# Side-chain swaps in a minibinder against a Fluviicola heavy-metal-associated domain-containing protein

A loop methionine, offering both a nonpolar side chain for packing and an accessible backbone for hydrogen bonding, distinguished the site on the target, a heavy-metal-associated domain-containing protein from Fluviicola. Beside its loop ran strands carrying a mixture of charged and aliphatic residues. All structures were computed, and every change in binding reflects a model's assessment of the interface rather than a measurement.

Target sequence: MIKLLLAILAFTTIGFSAYSQQSDLDGSKRYIKIIIDSEVSSEAQSEITNAFKQIPGVKTSRMDNTTHIFLGIYEPNENLLEQTFTNWFTNHGYEIACYYDAVYTEGAMINLSKNNCR

Starting minibinder sequence: NELEAYLVAKKIFEKYAVPRMKKARTEAAYEKVGAEVIPIVEKKAKAAGFNIEEISNIIDYFWLMVDELAEKLLAAQ

Predicted structure:
Amino acid sequence: MIKLLLAILAFTTIGFSAYSQQSDLDGSKRYIKIIIDSEVSSEAQSEITNAFKQIPGVKTSRMDNTTHIFLGIYEPNENLLEQTFTNWFTNHGYEIACYYDAVYTEGAMINLSKNNCR
Amino acid sequence: NELEAYLVAKKIFEKYAVPRMKKARTEAAYEKVGAEVIPIVEKKAKAAGFNIEEISNIIDYFWLMVDELAEKLLAAQ
Repeated sequence: MIKLLLAILAFTTIGFSAYSQQSDLDGSKRYIKIIIDSEVSSEAQSEITNAFKQIPGVKTSRMDNTTHIFLGIYEPNENLLEQTFTNWFTNHGYEIACYYDAVYTEGAMINLSKNNCR
Repeated sequence: NELEAYLVAKKIFEKYAVPRMKKARTEAAYEKVGAEVIPIVEKKAKAAGFNIEEISNIIDYFWLMVDELAEKLLAAQ
């Protein structure tokens, strides 16, 4: 009797997870740009660029150590949000001057500067 | 504007990166092509009068195009 109840709960949980994924296919891709308020060595550039490549849902992760602007392009999920990127930088001792996060549309990524970010 | 940065990046990507990427077979080689074309992107954008923020946006689009093509080429193997 207890074993039957546990089987029913497991079945319903699986069903809900499968159907929620369909809404993520309708243009869920986002971008984030982050301006770092410090010098970025070539070693740091490599570390930053590679930090997110292993995370499922990240499509692009690039650090420009000339402008100090990071680009991430990602498909959001419960474990991949804008805070995933911003928290990583602060946890590794980087100072964020500003950032901008929005829905990604080709040709619509902003030219980020301190004057037009949040 | 943002569309202008996209179109500049696309033109440079198609002319200078795509032919060399189609001859390569590994992620490391695609990264190398992208990195070698970046000075061309910077030089052409600067000559066209783009400022630092606009050049950064052109470079962002360029790398996105490299990464997208690399994914397609790796999957086709």

The 77-residue binder met the target mainly through helix 3, which spanned the strands and the loop around target M109. Helix 1 also touched that loop, and helix 2 contributed salt bridges. Each trial was built on the reference, meaning the best design up to that point, and was compared with it.

## Trial 1: E71→W

Binder E71, late in helix 3, only grazed target K59. A tryptophan was modeled here, and it appeared to leave binding unaffected. The indole found no lasting partner on the target, suggesting that this edge of the site had little use for a large ring. The swap was not kept.

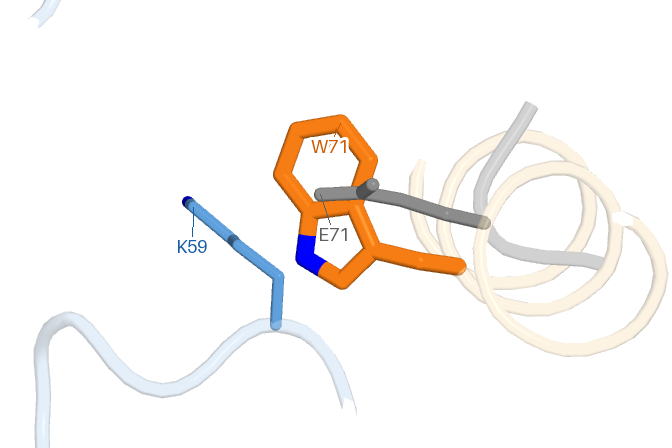
E71→W is shown near target K59, with the old side chain in gray, the new one in orange and the target residue in blue. Only one of the repeated predictions is pictured each time, with dashes for its possible hydrogen bonds; only those that persist from model to model count as bonds in the text.

## Trial 2: N57→Y

Binder N57 in helix 3 hydrogen-bonded to target K33, N111 and the backbone of M109, and also rested against N111. The predicted outcome of the swap to tyrosine was a loss of binding, and the reference stood. The variant could not be placed reliably on the target, so its contacts were uncertain. A compact amide both donates and accepts hydrogen bonds, and a long aromatic side chain probably could not reproduce that geometry.

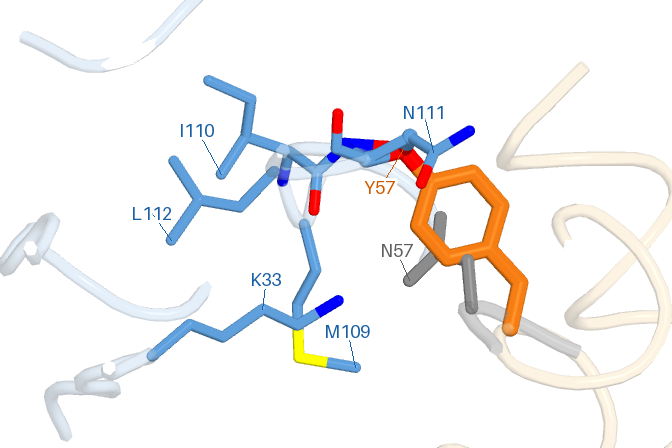
N57→Y is shown with target K33, M109, I110, N111 and L112.

## Trial 3: A35→E

Binder A35 in helix 2 had no persistent contact with the target. With glutamate there, the binder likely ranked alongside the reference in predicted binding. The carboxylate also lacked a target partner, which may be why the added charge mattered little. Alanine was retained.

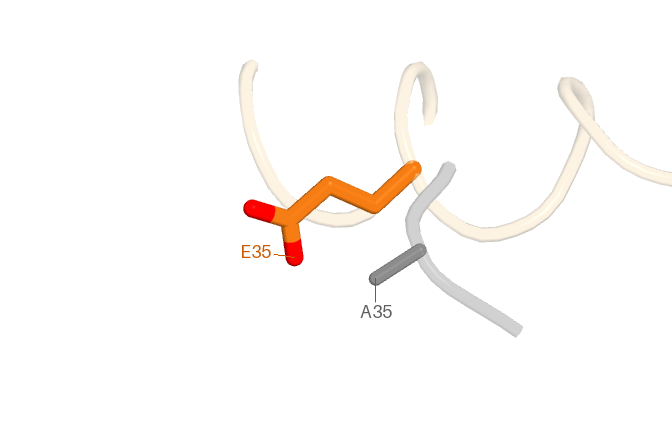
A35→E is shown with no target residue near enough to draw.

## Trial 4: I52→M

Binder I52, early in helix 3, brushed target T67. When methionine was examined in its place, the predicted call was no change in binding. M52 skimmed target T66 and T67, and binder S56 gained a hydrogen bond to T67. One lightly engaged nonpolar side chain seemed to serve as well as another, and the swap was set aside.

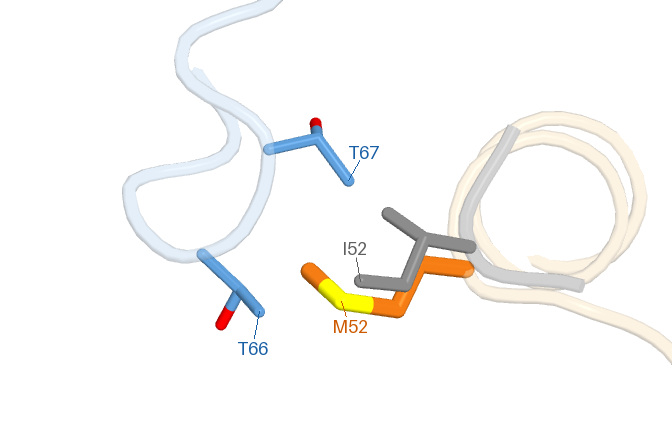
I52→M is shown beside target T66 and T67.

## Trial 5: E53→P/E54→D

In helix 3, binder E53 lay against target S113, while E54 just reached target N111. With proline and aspartate in their places, the binder ended up with about the same computed binding. The S113 packing gave way to hydrogen bonds with N111 from the P53 backbone and from D54. Binder L64 gained packing against target T60, while binder D67 lost its hydrogen bond to that residue. Gains and losses may have balanced, and neither swap was kept.

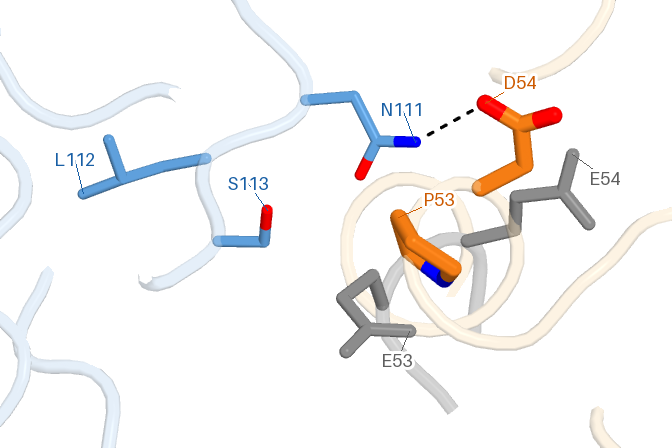
E53→P/E54→D is shown with target N111, L112 and S113.

## Trial 6: A48→K

Binder A48 in helix 2 did not steadily engage the target. The modeled swap to lysine appeared to make no difference to binding. Although binder I52 settled against target T67, the lysine itself formed no stable contact and presumably lay outside the working interface. The reference was unchanged.

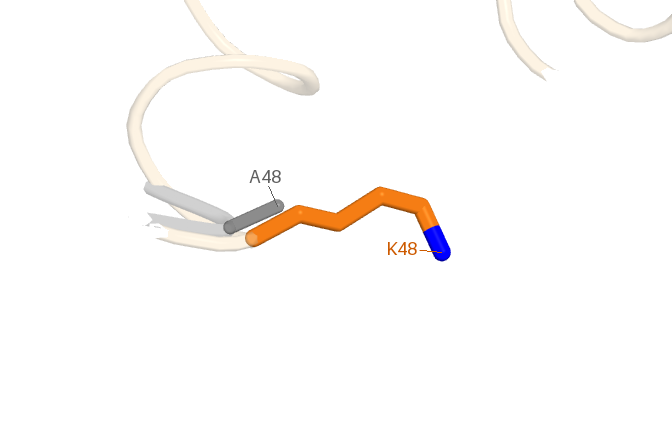
A48→K is shown without any target residue in drawing range.

## Trial 7: L3→Y

Binder L3 in helix 1 shared a backbone-to-backbone hydrogen bond with target G107. For predicted engagement of the target, the outcome of a tyrosine here was no change. Y3 preserved the bond and added packing against G107. A main-chain interaction can survive a change of side chain, which probably explained the tolerance. Leucine stayed.

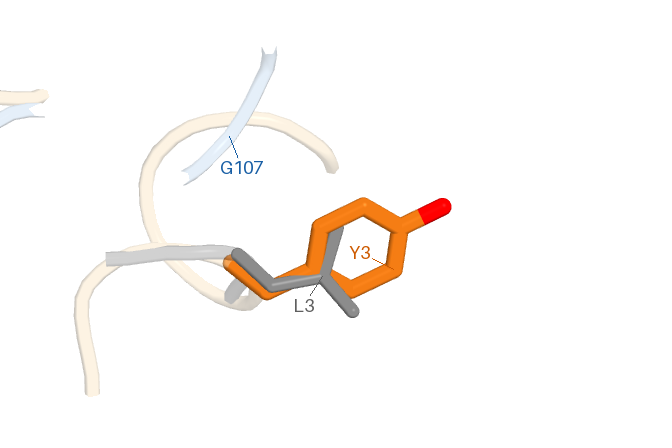
L3→Y is shown at target G107, with the old binder superimposed on the new pose.

## Trial 8: W63→T/L64→K

In helix 3, binder W63 leaned on target R62, and binder L64 nestled against target I73 and Y104. With threonine and lysine substituted, the design ranked far below the reference in predicted binding and was dropped. No dependable bound arrangement emerged. Removing a broad ring from the arginine and bringing a charge to a nonpolar patch could both have been costly, but neither swap was tested alone.

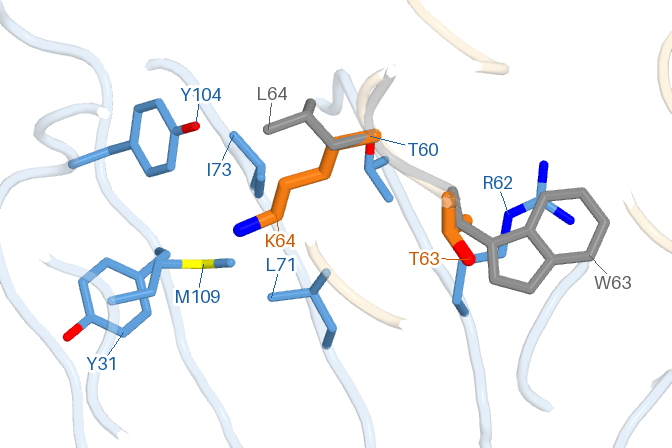
W63→T/L64→K is shown overlaid on the earlier design's pose, among target residues including R62, L71, I73 and Y104.

## Trial 9: E54→S

Binder E54 in helix 3, at the fringe of target N111, was shortened to serine. The predicted call was that this did nothing to binding. Serine touched N111 just as faintly, implying that neither length nor negative charge was needed here. The swap was not carried forward.

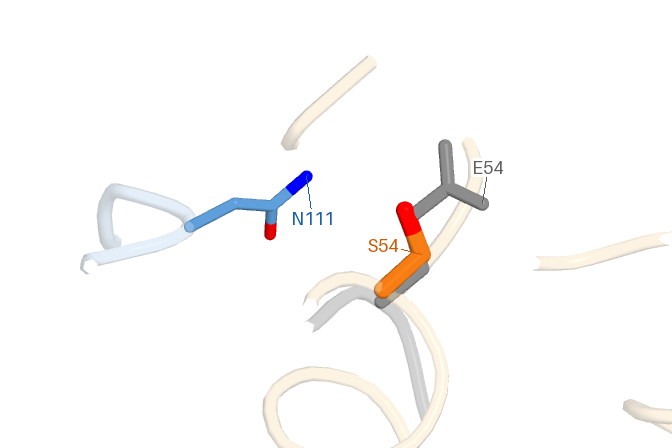
E54→S is shown next to target N111.

## Trial 10: I59→Y

Binder I59 in helix 3 made glancing contact with target D64, a strand residue. As for tyrosine at this position, the binder was predicted to bind about as well as before. The ring made similarly marginal contact with the aspartate, so extra bulk apparently offered nothing. The starting design remained the reference.

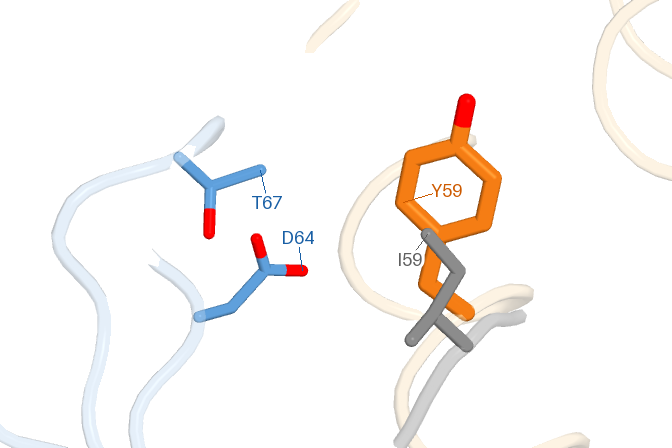
I59→Y is shown with target D64 and T67.

## Trial 11: I59→K

The same binder isoleucine, in glancing contact with target D64, was next swapped for lysine. As modeled, this appeared to enhance binding, and the variant became the reference. The lysine formed a salt bridge with D64, while target T67 gained packing from binder I52 and a hydrogen bond from binder S56. Because tyrosine had made no difference, the likely cause was a flexible, positively charged side chain meeting the target's carboxylate.

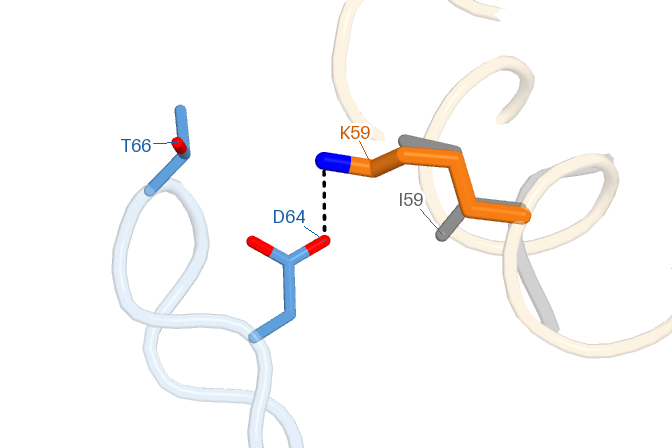
I59→K is shown with target D64 and T66.

## Trial 12: D60→F

Binder D60, midway along helix 3, formed a salt bridge with target K33 and sat against target L71. The computed outcome of the swap to phenylalanine was an improvement in binding, and it was carried forward. The ring lay across target K33, R62, D64, I69 and L71. Elsewhere, binder N57 stopped packing against target N111, and binder E71 lost a salt bridge to target K59. Covering aliphatic residues and the carbon stems of charged ones probably repaid more than the original ion pair, since a partly buried carboxylate must shed water at a cost.

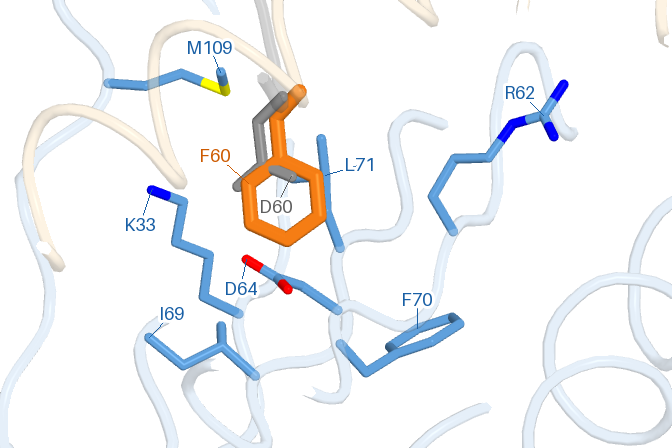
D60→F is shown among target residues including K33, R62, D64, I69 and L71.

## Trial 13: E54→N

Binder E54 still made only slight contact with target N111. With asparagine there, the binder likely stood level with the reference in predicted binding. N54 hydrogen-bonded to N111, and binder E71 regained its salt bridge with target K59. As with the earlier aspartate, a peripheral hydrogen bond may simply have replaced one to water. The swap was not adopted.

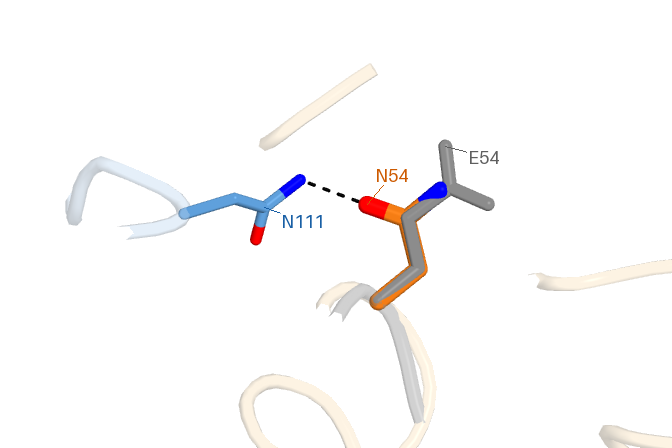
E54→N is shown beside target N111.

## Trial 14: N57→W/Y61→W

Binder N57 hydrogen-bonded to target K33, N111 and the M109 backbone. One turn along helix 3, binder Y61 bonded to the backbone of target G107, A108 and M109 and packed against Y104, G107 and M109. With tryptophan at both positions, the binder ended up with far worse predicted binding, and the reference held.

W57 rested on target M109, I110 and N111, and W61 on Y104, E106 and M109, but neither retained the hydrogen bonds. Binder L3 also lost its backbone bond to target G107, and binder E68 a salt bridge to target K29. Packing apparently could not replace a polar fit to this loop, although the share due to each swap was unresolved.

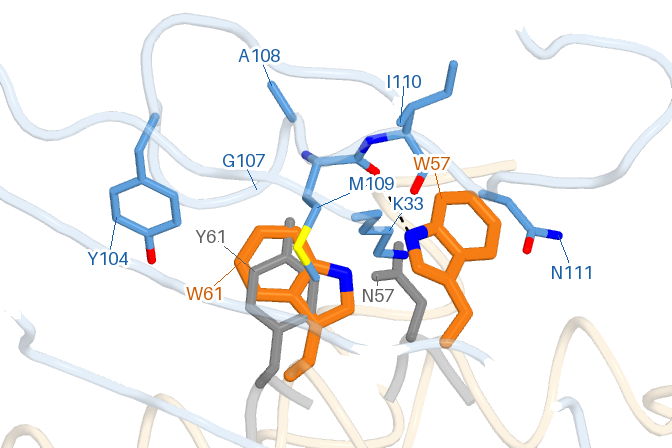
N57→W/Y61→W is shown with target K33, Y104 and the loop from G107 to N111.

## Trial 15: S56→Y

Binder S56 in helix 3 hydrogen-bonded to target D64 and T67 and fitted against T67. Tyrosine was modeled in its place and appeared to impair binding severely. The ring pressed against both residues without hydrogen-bonding to either. Renewed packing of binder N57 against target N111 and a salt bridge from binder E71 to target K59 did not compensate. The spot probably suited a hydroxyl held close to the helix, and serine was retained.

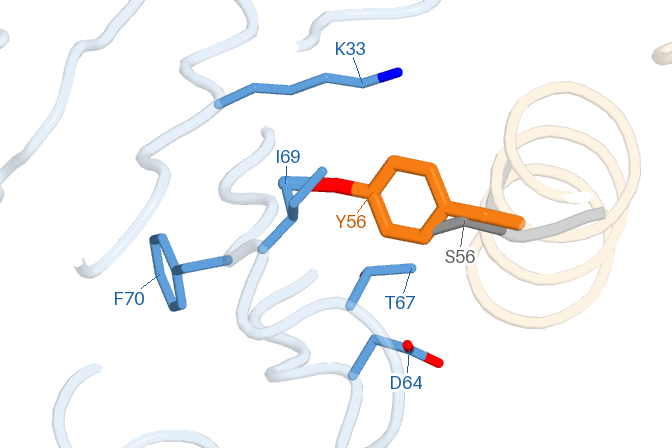
S56→Y is shown with target K33, D64, T67, I69 and F70.

## Trial 16: A5→Q

Binder A5 in helix 1 had no regular partner on the target. The predicted outcome of the swap to glutamine was better engagement, and this variant became the reference. Q5 hydrogen-bonded to target N111, although binder Y61 lost its bond to the backbone of target G107. The longer amide presumably crossed a gap that alanine could not, giving helix 1 a further hold on the loop.

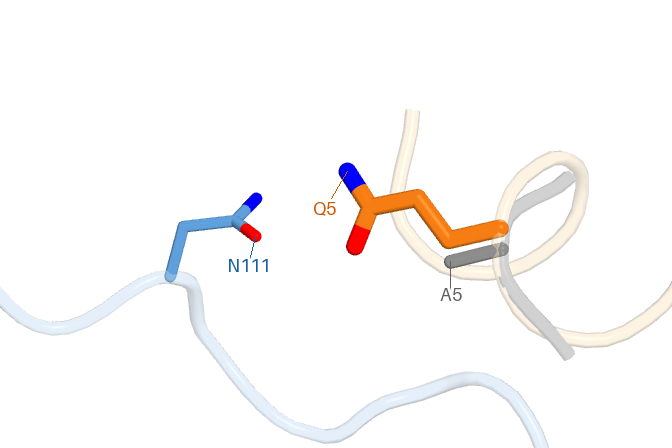
A5→Q is shown near target N111.

## Trial 17: A35→Q/F60→L

Binder A35 in helix 2 lacked a stable target contact, whereas binder F60 covered target K33, R62, D64, I69 and L71. With glutamine and leucine respectively, the binder likely ranked above the reference in predicted binding, and both swaps were kept.

Q35 remained unengaged, and L60 packed against target R62, D64 and L71. Binder K59 gained hydrogen bonds to target N65 and T66, and binder L64 met target T60, while binder E31 lost its salt bridge to target K53. Leucine may have preserved nonpolar cover while letting helix 3 settle more comfortably. Its location made it the more plausible contributor, but no variant isolated it.

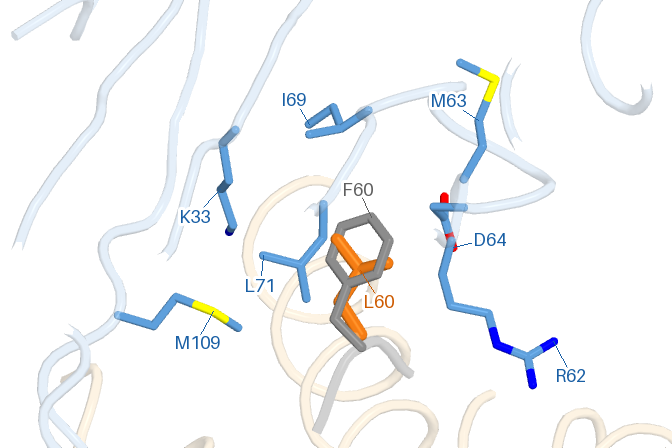
F60→L is shown among target residues including K33, R62, D64, I69 and L71.

## Trial 18: E2→M/N57→Y

Binder E2 in helix 1 lay along target A108, M109 and I110, and binder N57 held its hydrogen bonds to target K33, N111 and the M109 backbone. For methionine and tyrosine at these positions, the predicted call was greatly reduced binding, and the pair was discarded.

M2 packed only against M109. Y57 contacted target I69, N111 and L112 and bonded to the L112 backbone in place of the asparagine's partners. Binder L3 lost its bond to target G107, binder I52 its packing against target T67, and binder K59 its bond to target N65. N57→Y had been unfavorable alone in an earlier background and probably contributed again, while the effect of E2→M could not be separated.

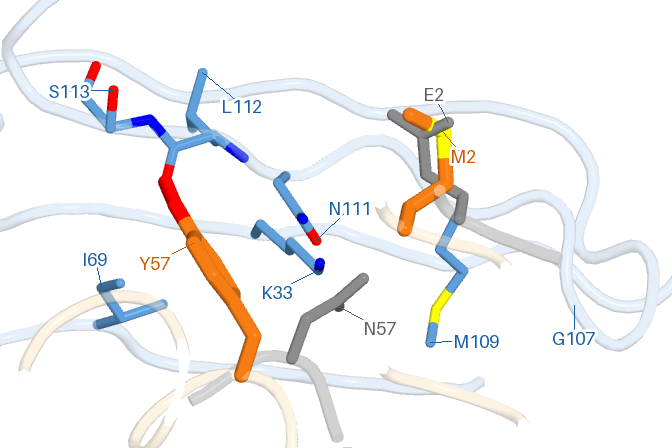
E2→M/N57→Y is shown with target residues including K33, I69, M109, N111 and L112.

## The final design

The best design of the series came from trial 17 and ranked far above the start in predicted binding, with a confidently modeled interface. It differed from the start by A5→Q/A35→Q/I59→K/D60→L.

Final minibinder sequence: NELEQYLVAKKIFEKYAVPRMKKARTEAAYEKVGQEVIPIVEKKAKAAGFNIEEISNIKLYFWLMVDELAEKLLAAQ

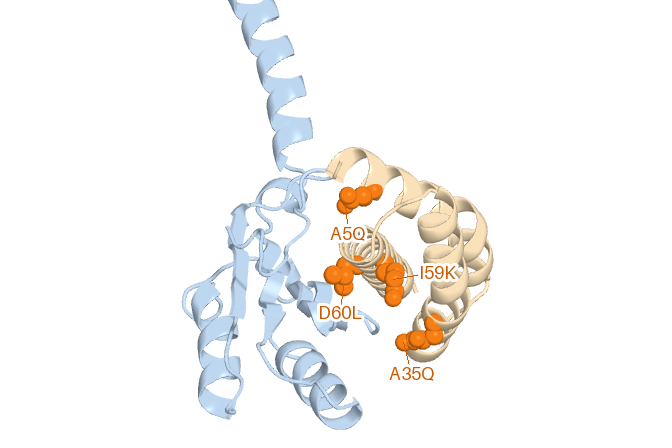
The whole final complex is shown with the target in pale blue, the binder in pale orange and the side chains that differ from the start as orange spheres.

## What this target wants from a binder

Along the target loop from G107 to N111, the predictions favored precise hydrogen bonding. That meant a compact amide at binder position 57, accompanied by a tyrosine at 61 directed at the loop backbone, a glutamine at 5 reaching target N111, and the main chain of position 3 paired with target G107.

Across the strands and the adjoining loop, they favored a small hydroxyl side chain at binder position 56, a lysine at 59 facing target D64, and a hydrophobic residue at 60, with leucine in the best design. Binder W63 against target R62 and binder L64 against target I73 and Y104 continued the packing. Binder E31 and D67 paired with target R62 alongside it, though neither was varied.

The predictions argued against large aromatic rings at binder positions 56 and 57, aspartate at 60, and the joint replacement of W63 and L64 by polar or charged residues. The swaps tried at binder positions 3, 48, 52, 53, 54 and 71 made little difference, even when they added a contact. Overall, the favored binder preserved its close polar fit to the loops, answered the target's aspartate with a positive charge, and laid nonpolar side chains over the strands.